The target is cytochrome b-c1 complex subunit 6 from a flowering plant (Magnoliopsida): MSDEEVVDPKATLEVTCKPKCVRQLKEYQACSRRVEGDESGHKHCTGQYFDYWQCIDKCVAPKLFEKLK

The starting binder is an antibody Fv: VH: EVQLQQSGTVLARPGASVKMSCEASGYTFTNDFMHWVKQRPGQGLEWIGAIDLKYGATSYIQKFKGKAKLTAVTSTTSVYMELSSLTNEDSAVYYCTLEGFEDLDYYWGQGTLVTVSA VL: EIVLTQSPVTLSVTPGDSVSLSCRASRDVLGLLHWFQQTSHESPRLLIKYVSTRDSGIPSRFSGSGSGTDFTLSINSVETEDFGMYFCQQDYEDPWTFGGGTKLEIK

A model of the two together, with the target as the first chain:
Amino acid sequence: MSDEEVVDPKATLEVTCKPKCVRQLKEYQACSRRVEGDESGHKHCTGQYFDYWQCIDKCVAPKLFEKLK
Amino acid sequence: EVQLQQSGTVLARPGASVKMSCEASGYTFTNDFMHWVKQRPGQGLEWIGAIDLKYGATSYIQKFKGKAKLTAVTSTTSVYMELSSLTNEDSAVYYCTLEGFEDLDYYWGQGTLVTVSA
Amino acid sequence: EIVLTQSPVTLSVTPGDSVSLSCRASRDVLGLLHWFQQTSHESPRLLIKYVSTRDSGIPSRFSGSGSGTDFTLSINSVETEDFGMYFCQQDYEDPWTFGGGTKLEIK
């Protein structure tokens, strides 16, 4: 989208909400480091990735609904 | 209170290896990472990598893969960094820093000076 | 990796002056930006964590602000013990990156 279009309110709210999810971000980072060092090759961080975005979405959703009224 | 104590100054020749330590005291084990940072005289700080204090998993910036090796002794909360194939570019102060998961805080060691000279 | 650019490189001031130090990130760090002081031959000392939160024991003359990619460390009425190096650091993503530093020196 060009800068002349309406800014995506979901993306804007995600920027506002991400700082409220620092603990979830750090848990994801911790997992990512462990996967990098993992000799087995079987570990993944899908759950931690989901937890981080779930935290963000829980912050975004009510605010987004109010903006779209 | 968490305190990080690093090993003493190292004088080394080019091509040698050095192993330095970082010991955490006043600290109970959690899922924290010990990070290592390089500072050359008159220069900024450069992240080397991190090691998981519980499981020993490591992560390095590409530049330090093969140069630095991190190990941990979980029973004593001690971390070691070995630098291999030393050159003058490795002369720096090396800091350990603990990334605290529960308090979302950071603790720094006093630094270890490494001097590489012929 | 995220590049942090600090300015100015050097600030020469008289004790009692108020100053602002700038840190600019190449990408959004979403509030995971921290400020450190390094005086003499000591290890870095955490001053401000998460943009604006003073670490325990840090005098109120230090404050942090900013958003997006532009961040500021302010020192209100510089004291003689404040002279030294100041670095910003991000840990929004690995690798951790640091600014090149601002040297605060006596005029």

The site is a helical stretch of the target with a hydrophobic patch around V22 and L25, followed by the basic residues K26, R33 and R34. The light chain covers the patch, and acidic residues from both antibody chains meet the positive charges. Numbering runs sequentially along each chain, without an antibody numbering scheme. All structures and binding effects described here are computed, and none has been measured.

The first design carries light-chain G31P in CDR-L1, where the glycine has no steady contact with the target. The mutation is predicted to be advantageous, and this design becomes the current lead. The proline rests against target K18, P19 and V22, and nearby light-chain D28 gains a salt bridge to K18. The ring probably supplies a missing nonpolar surface while restraining a flexible loop.

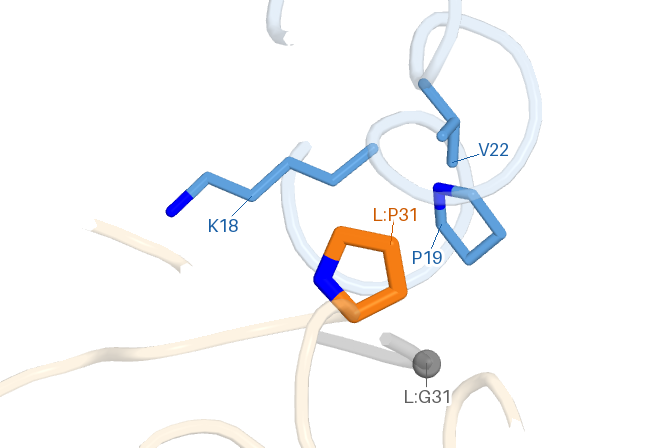
Light-chain G31P beside target K18, P19 and V22, with the old residue in gray, the new one in orange and the target residues in blue. These views use one predicted model apiece and draw its polar contacts as dashes; a bond that most other predictions lack is treated as absent in the text.

Heavy-chain E102K reverses the charge of a CDR-H3 residue whose backbone hydrogen-bonds to target R23. It is predicted to be tolerated, with no real change, so the current lead stays. The lysine keeps the same bond, and a contact made through the main chain plausibly depends little on the side chain.

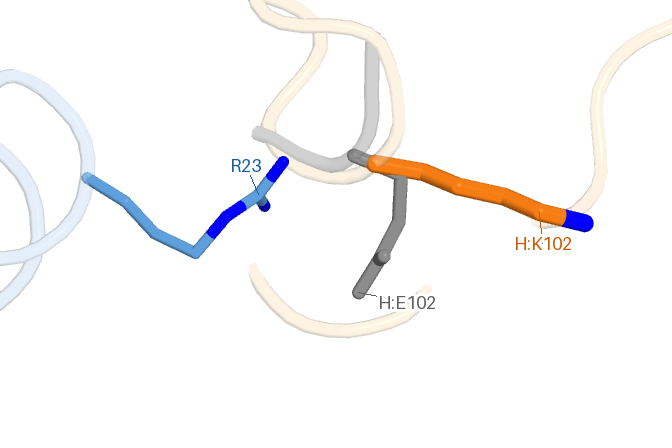
Heavy-chain E102K beside target R23.

In CDR-H2, heavy-chain T58Q replaces a threonine that only grazes target R33. The prediction is neutral, and the mutation is not kept. Glutamine grazes R33 in the same way, suggesting that this position is too peripheral for the swap to matter.

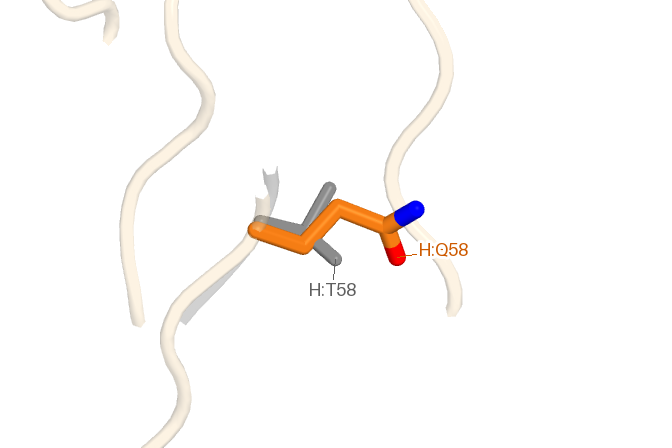
Close-up of heavy-chain T58Q, with no target residue near enough to be drawn.

The next design combines heavy-chain E102K and D105T with light-chain L33F. Of the original residues, only E102 has a steady contact, its backbone bond to target R23. Together the mutations are predicted to be advantageous, and all three join G31P in the current lead.

K102 keeps the backbone bond, while T105 and F33 make no steady contact. Elsewhere, heavy-chain N31 gains a hydrogen bond to target R34 and light-chain P31 reaches target L25, while heavy-chain A57 and S59 lose their contacts. An indirect adjustment of the loops may be responsible. E102K was neutral alone, and no single mutation can be credited.

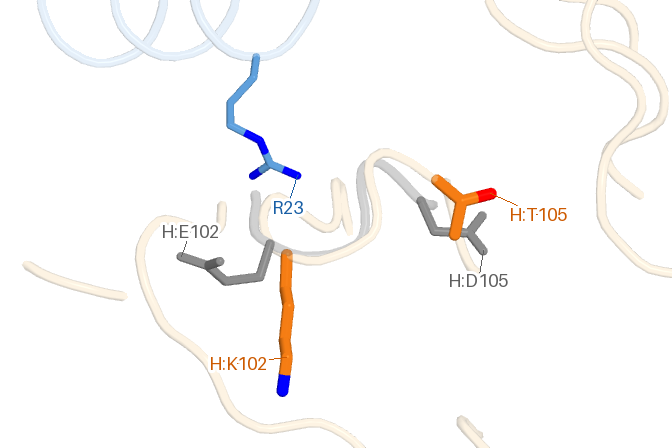
Heavy-chain E102K and D105T with target R23.

Heavy-chain Y55W comes with light-chain L30I and Y50Q. In the current lead, Y55 lies against target R34, L30 against V15, and Y50 against V22 and K26. This set is predicted to be damaging and is dropped. W55 still meets R34, I30 shifts to target P19, and Q50 keeps V22 but loses K26. Removing the aromatic cover from that lysine may outweigh the return of the heavy-chain A57 and S59 contacts, though the three effects cannot be separated.

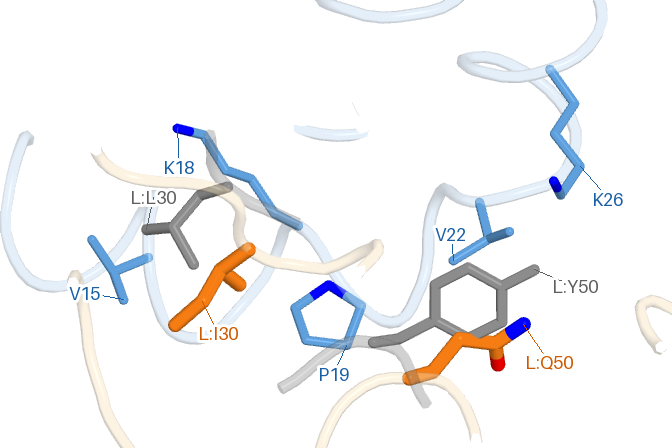
Light-chain L30I and Y50Q with target V15, K18, P19, V22 and K26.

Another design makes three heavy-chain mutations, H35R, D52F and E99I. H35 only brushes target R33, whereas D52 forms a salt bridge with R34, and E99 pairs with both K26 and R33. The combination is predicted to be severely damaging, and the current lead stands. No reliable binding pose emerges, so there are no new contacts to read. Removing two carboxylates and adding an arginine opposite a basic surface probably spoils the charge match.

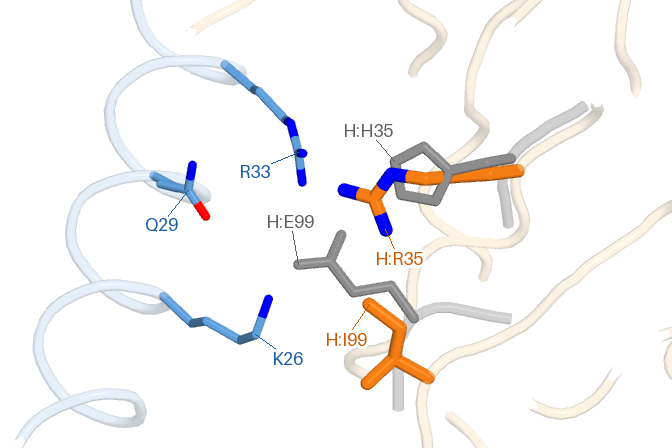
Heavy-chain E99I and H35R, overlaid on the earlier design's pose, with target K26, Q29 and R33.

Light-chain D28L alters an aspartate that, in the current lead, has only a marginal contact with target K18. The predicted effect is damaging, so aspartate stays. Leucine is just as marginal there, while the heavy-chain contacts rearrange: F101 trades target R23 for A30, L104 loses V22, and F33 gains R34. The local contacts do not explain the loss, although longer-range attraction between the aspartate and K18 could contribute.

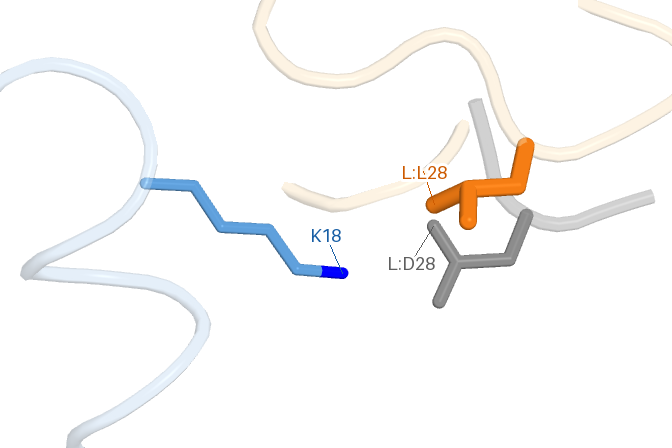
Light-chain D28L beside target K18.

Light-chain P31M puts a long, flexible side chain in place of the proline that sits against target K18, P19, V22 and L25. It is predicted to be strongly damaging and is discarded. Methionine retains only P19, and neighbouring light-chain L30 loses target V15. Some added heavy-chain packing does not compensate. The loop likely needs proline's compact shape or its backbone restraint to settle on this patch.

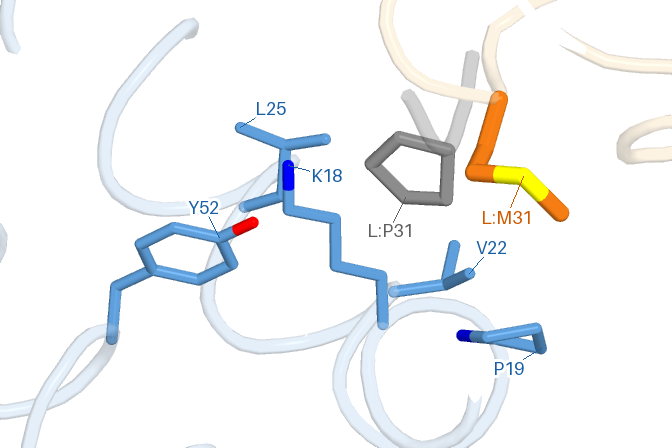
Light-chain P31M with target K18, P19, V22, L25 and Y52.

Light-chain P31L offers the same four target residues a branched side chain. The prediction is damaging, though less so than for methionine, and proline remains. Leucine touches target K18 and P19 but misses V22 and L25, and light-chain L30 again loses V15. Hydrophobicity alone seems unable to stand in for the ring.

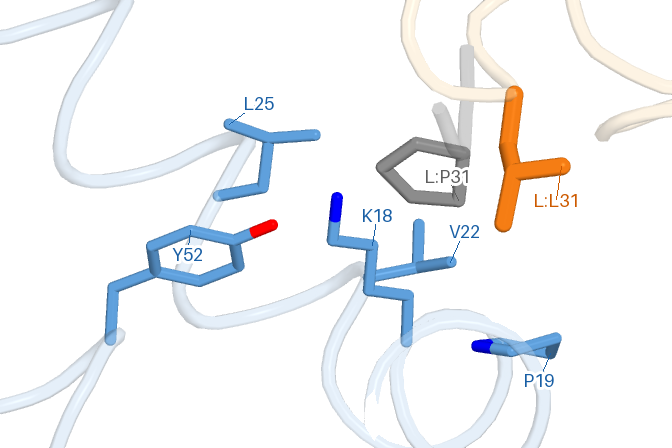
Light-chain P31L with target K18, P19, V22, L25 and Y52.

Heavy-chain K102R exchanges one basic residue for another at the backbone contact with target R23. Arginine is predicted to be tolerated without benefit, so the current lead keeps lysine. The bond persists, and light-chain L30 picks up a contact with target K18. Glutamate, lysine and arginine all support this bond, consistent with a position that works through its main chain.

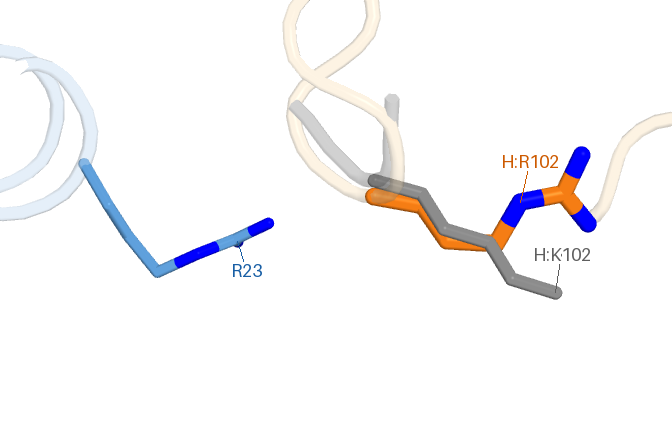
Heavy-chain K102R beside target R23.

Heavy-chain N31M and Y106D are then paired with light-chain D94Q. N31 hydrogen-bonds to target R34, Y106 hydrogen-bonds to K26, and D94 forms a salt bridge with R33. The trio is predicted to be damaging and is not carried forward. M31 and Q94 only skim their former partners, D106 has no steady contact, and light-chain D91 loses its backbone bond to target Q29. The lost polar interactions probably share the blame. Aspartate has a suitable charge for K26 but may be too short to reach it from position 106.

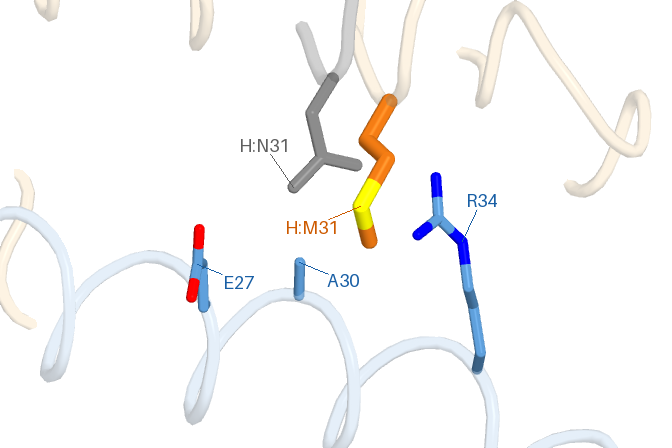
Heavy-chain N31M with target E27, A30 and R34.

The following design joins heavy-chain F33V to light-chain D28G and P31F. F33 lies on target A30 and R33, D28 is at the edge of K18, and P31 covers K18, P19, V22 and L25. The result is predicted to be highly damaging, leaving the current lead in place. V33 scarcely reaches its partners, G28 has no steady contact, and heavy-chain N31 loses its bond to target R34. F31 touches everything the proline did, so covering that patch is not sufficient here. The cost could lie in the smaller heavy-chain residue, an altered CDR-L1 shape, or both.

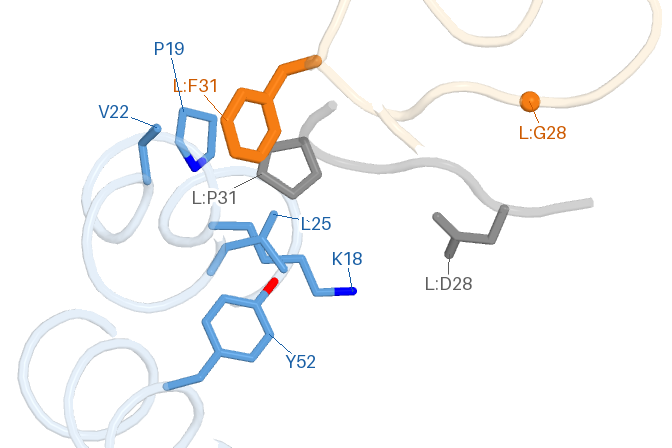
Light-chain P31F and D28G with target K18, P19, V22, L25 and Y52.

Heavy-chain D52Y is combined with light-chain P31W and D94Q. The two aspartates pair with target R34 and R33 respectively, and the proline sits on the hydrophobic patch. These mutations are predicted to be severely damaging and are set aside. The model cannot place this antibody on the target with confidence. Losing both salt bridges while crowding the patch with tryptophan is a plausible cause, but their shares are unknown.

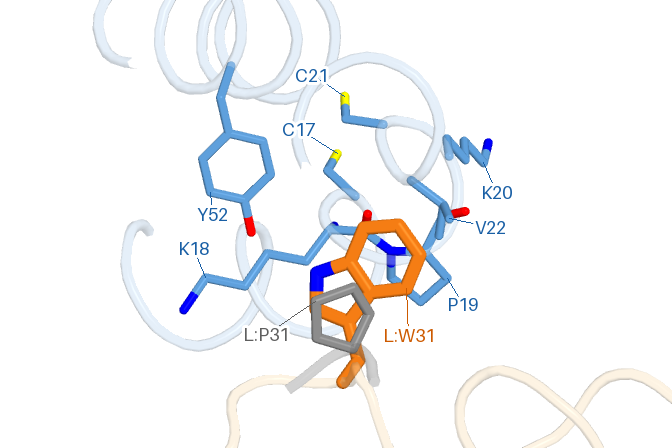
Light-chain P31W, overlaid on the earlier design's pose, with target C17, K18, P19, K20, C21, V22 and Y52.

Heavy-chain F33W and L104I accompany light-chain P31Y. Beforehand, F33 contacts target A30 and R33, L104 contacts V22 and R23, and P31 spans K18, P19, V22 and L25. A strongly damaging effect is predicted, and the current lead is retained. W33 adds target R34 and I104 trades V22 for K26, but Y31 holds only P19 and light-chain L30 loses V15. The resemblance to P31M points toward the loss of proline, although the heavy-chain mutations may also contribute.

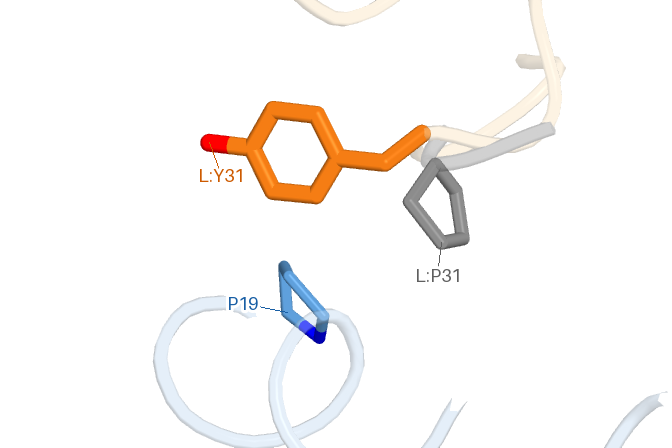
Light-chain P31Y beside target P19, with the old binder overlaid on the new pose.

Heavy-chain D52I changes only the aspartate that pairs with target R34. The mutation is predicted to be damaging and is not adopted. Isoleucine makes no steady contact, and heavy-chain F101 loses its packing against target R23. With no other mutation involved, this is the most direct sign that the carboxylate facing R34 matters.

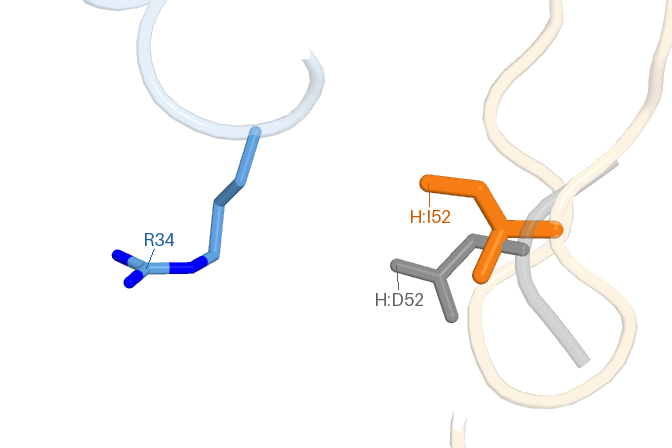
Heavy-chain D52I beside target R34.

The best design overall is the fourth, carrying light-chain G31P and L33F with heavy-chain E102K and D105T. It is predicted to be far better than the starting antibody, and its interface is modelled with moderate confidence.

Its sequence is: VH: EVQLQQSGTVLARPGASVKMSCEASGYTFTNDFMHWVKQRPGQGLEWIGAIDLKYGATSYIQKFKGKAKLTAVTSTTSVYMELSSLTNEDSAVYYCTLEGFKDLTYYWGQGTLVTVSA VL: EIVLTQSPVTLSVTPGDSVSLSCRASRDVLPLFHWFQQTSHESPRLLIKYVSTRDSGIPSRFSGSGSGTDFTLSINSVETEDFGMYFCQQDYEDPWTFGGGTKLEIK

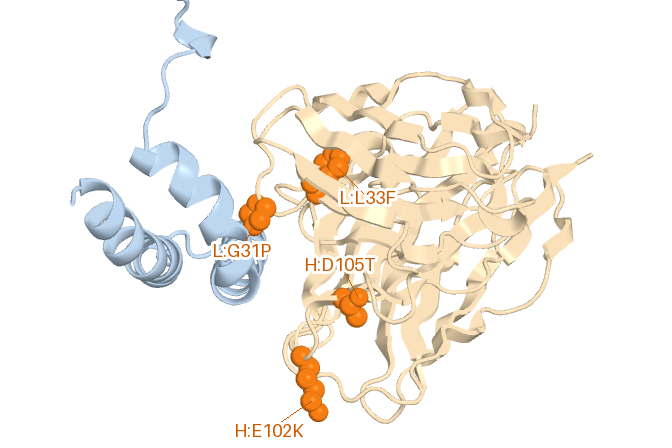
The final complex, with the target in pale blue, the binder in pale orange and the side chains that differ from the start as orange spheres.

For this target, the predictions favor a compact fit on the hydrophobic patch and acidic partners for the basic residues beside it. Proline is the best residue tried at light-chain 31, against target K18, P19, V22 and L25. Carboxylates at heavy-chain 52 and 99 and light-chain 91 and 94 meet target K26, R33 and R34, though only D52 is tested alone. Light-chain 28 also prefers aspartate to leucine. Aromatic packing from heavy-chain F33, Y55 and F101 and light-chain Y50, with hydrogen bonds from heavy-chain N31 and Y106, supports the modelled interface, but their individual value is untested.

Heavy-chain 58 and 102 accept the polar substitutions tried, and residues without direct contacts, such as heavy-chain 105 and light-chain 33, may help in combination. The predictions argue against replacing light-chain P31 with a longer or bulkier side chain, and against exchanging the acids that face the basic residues for uncharged ones.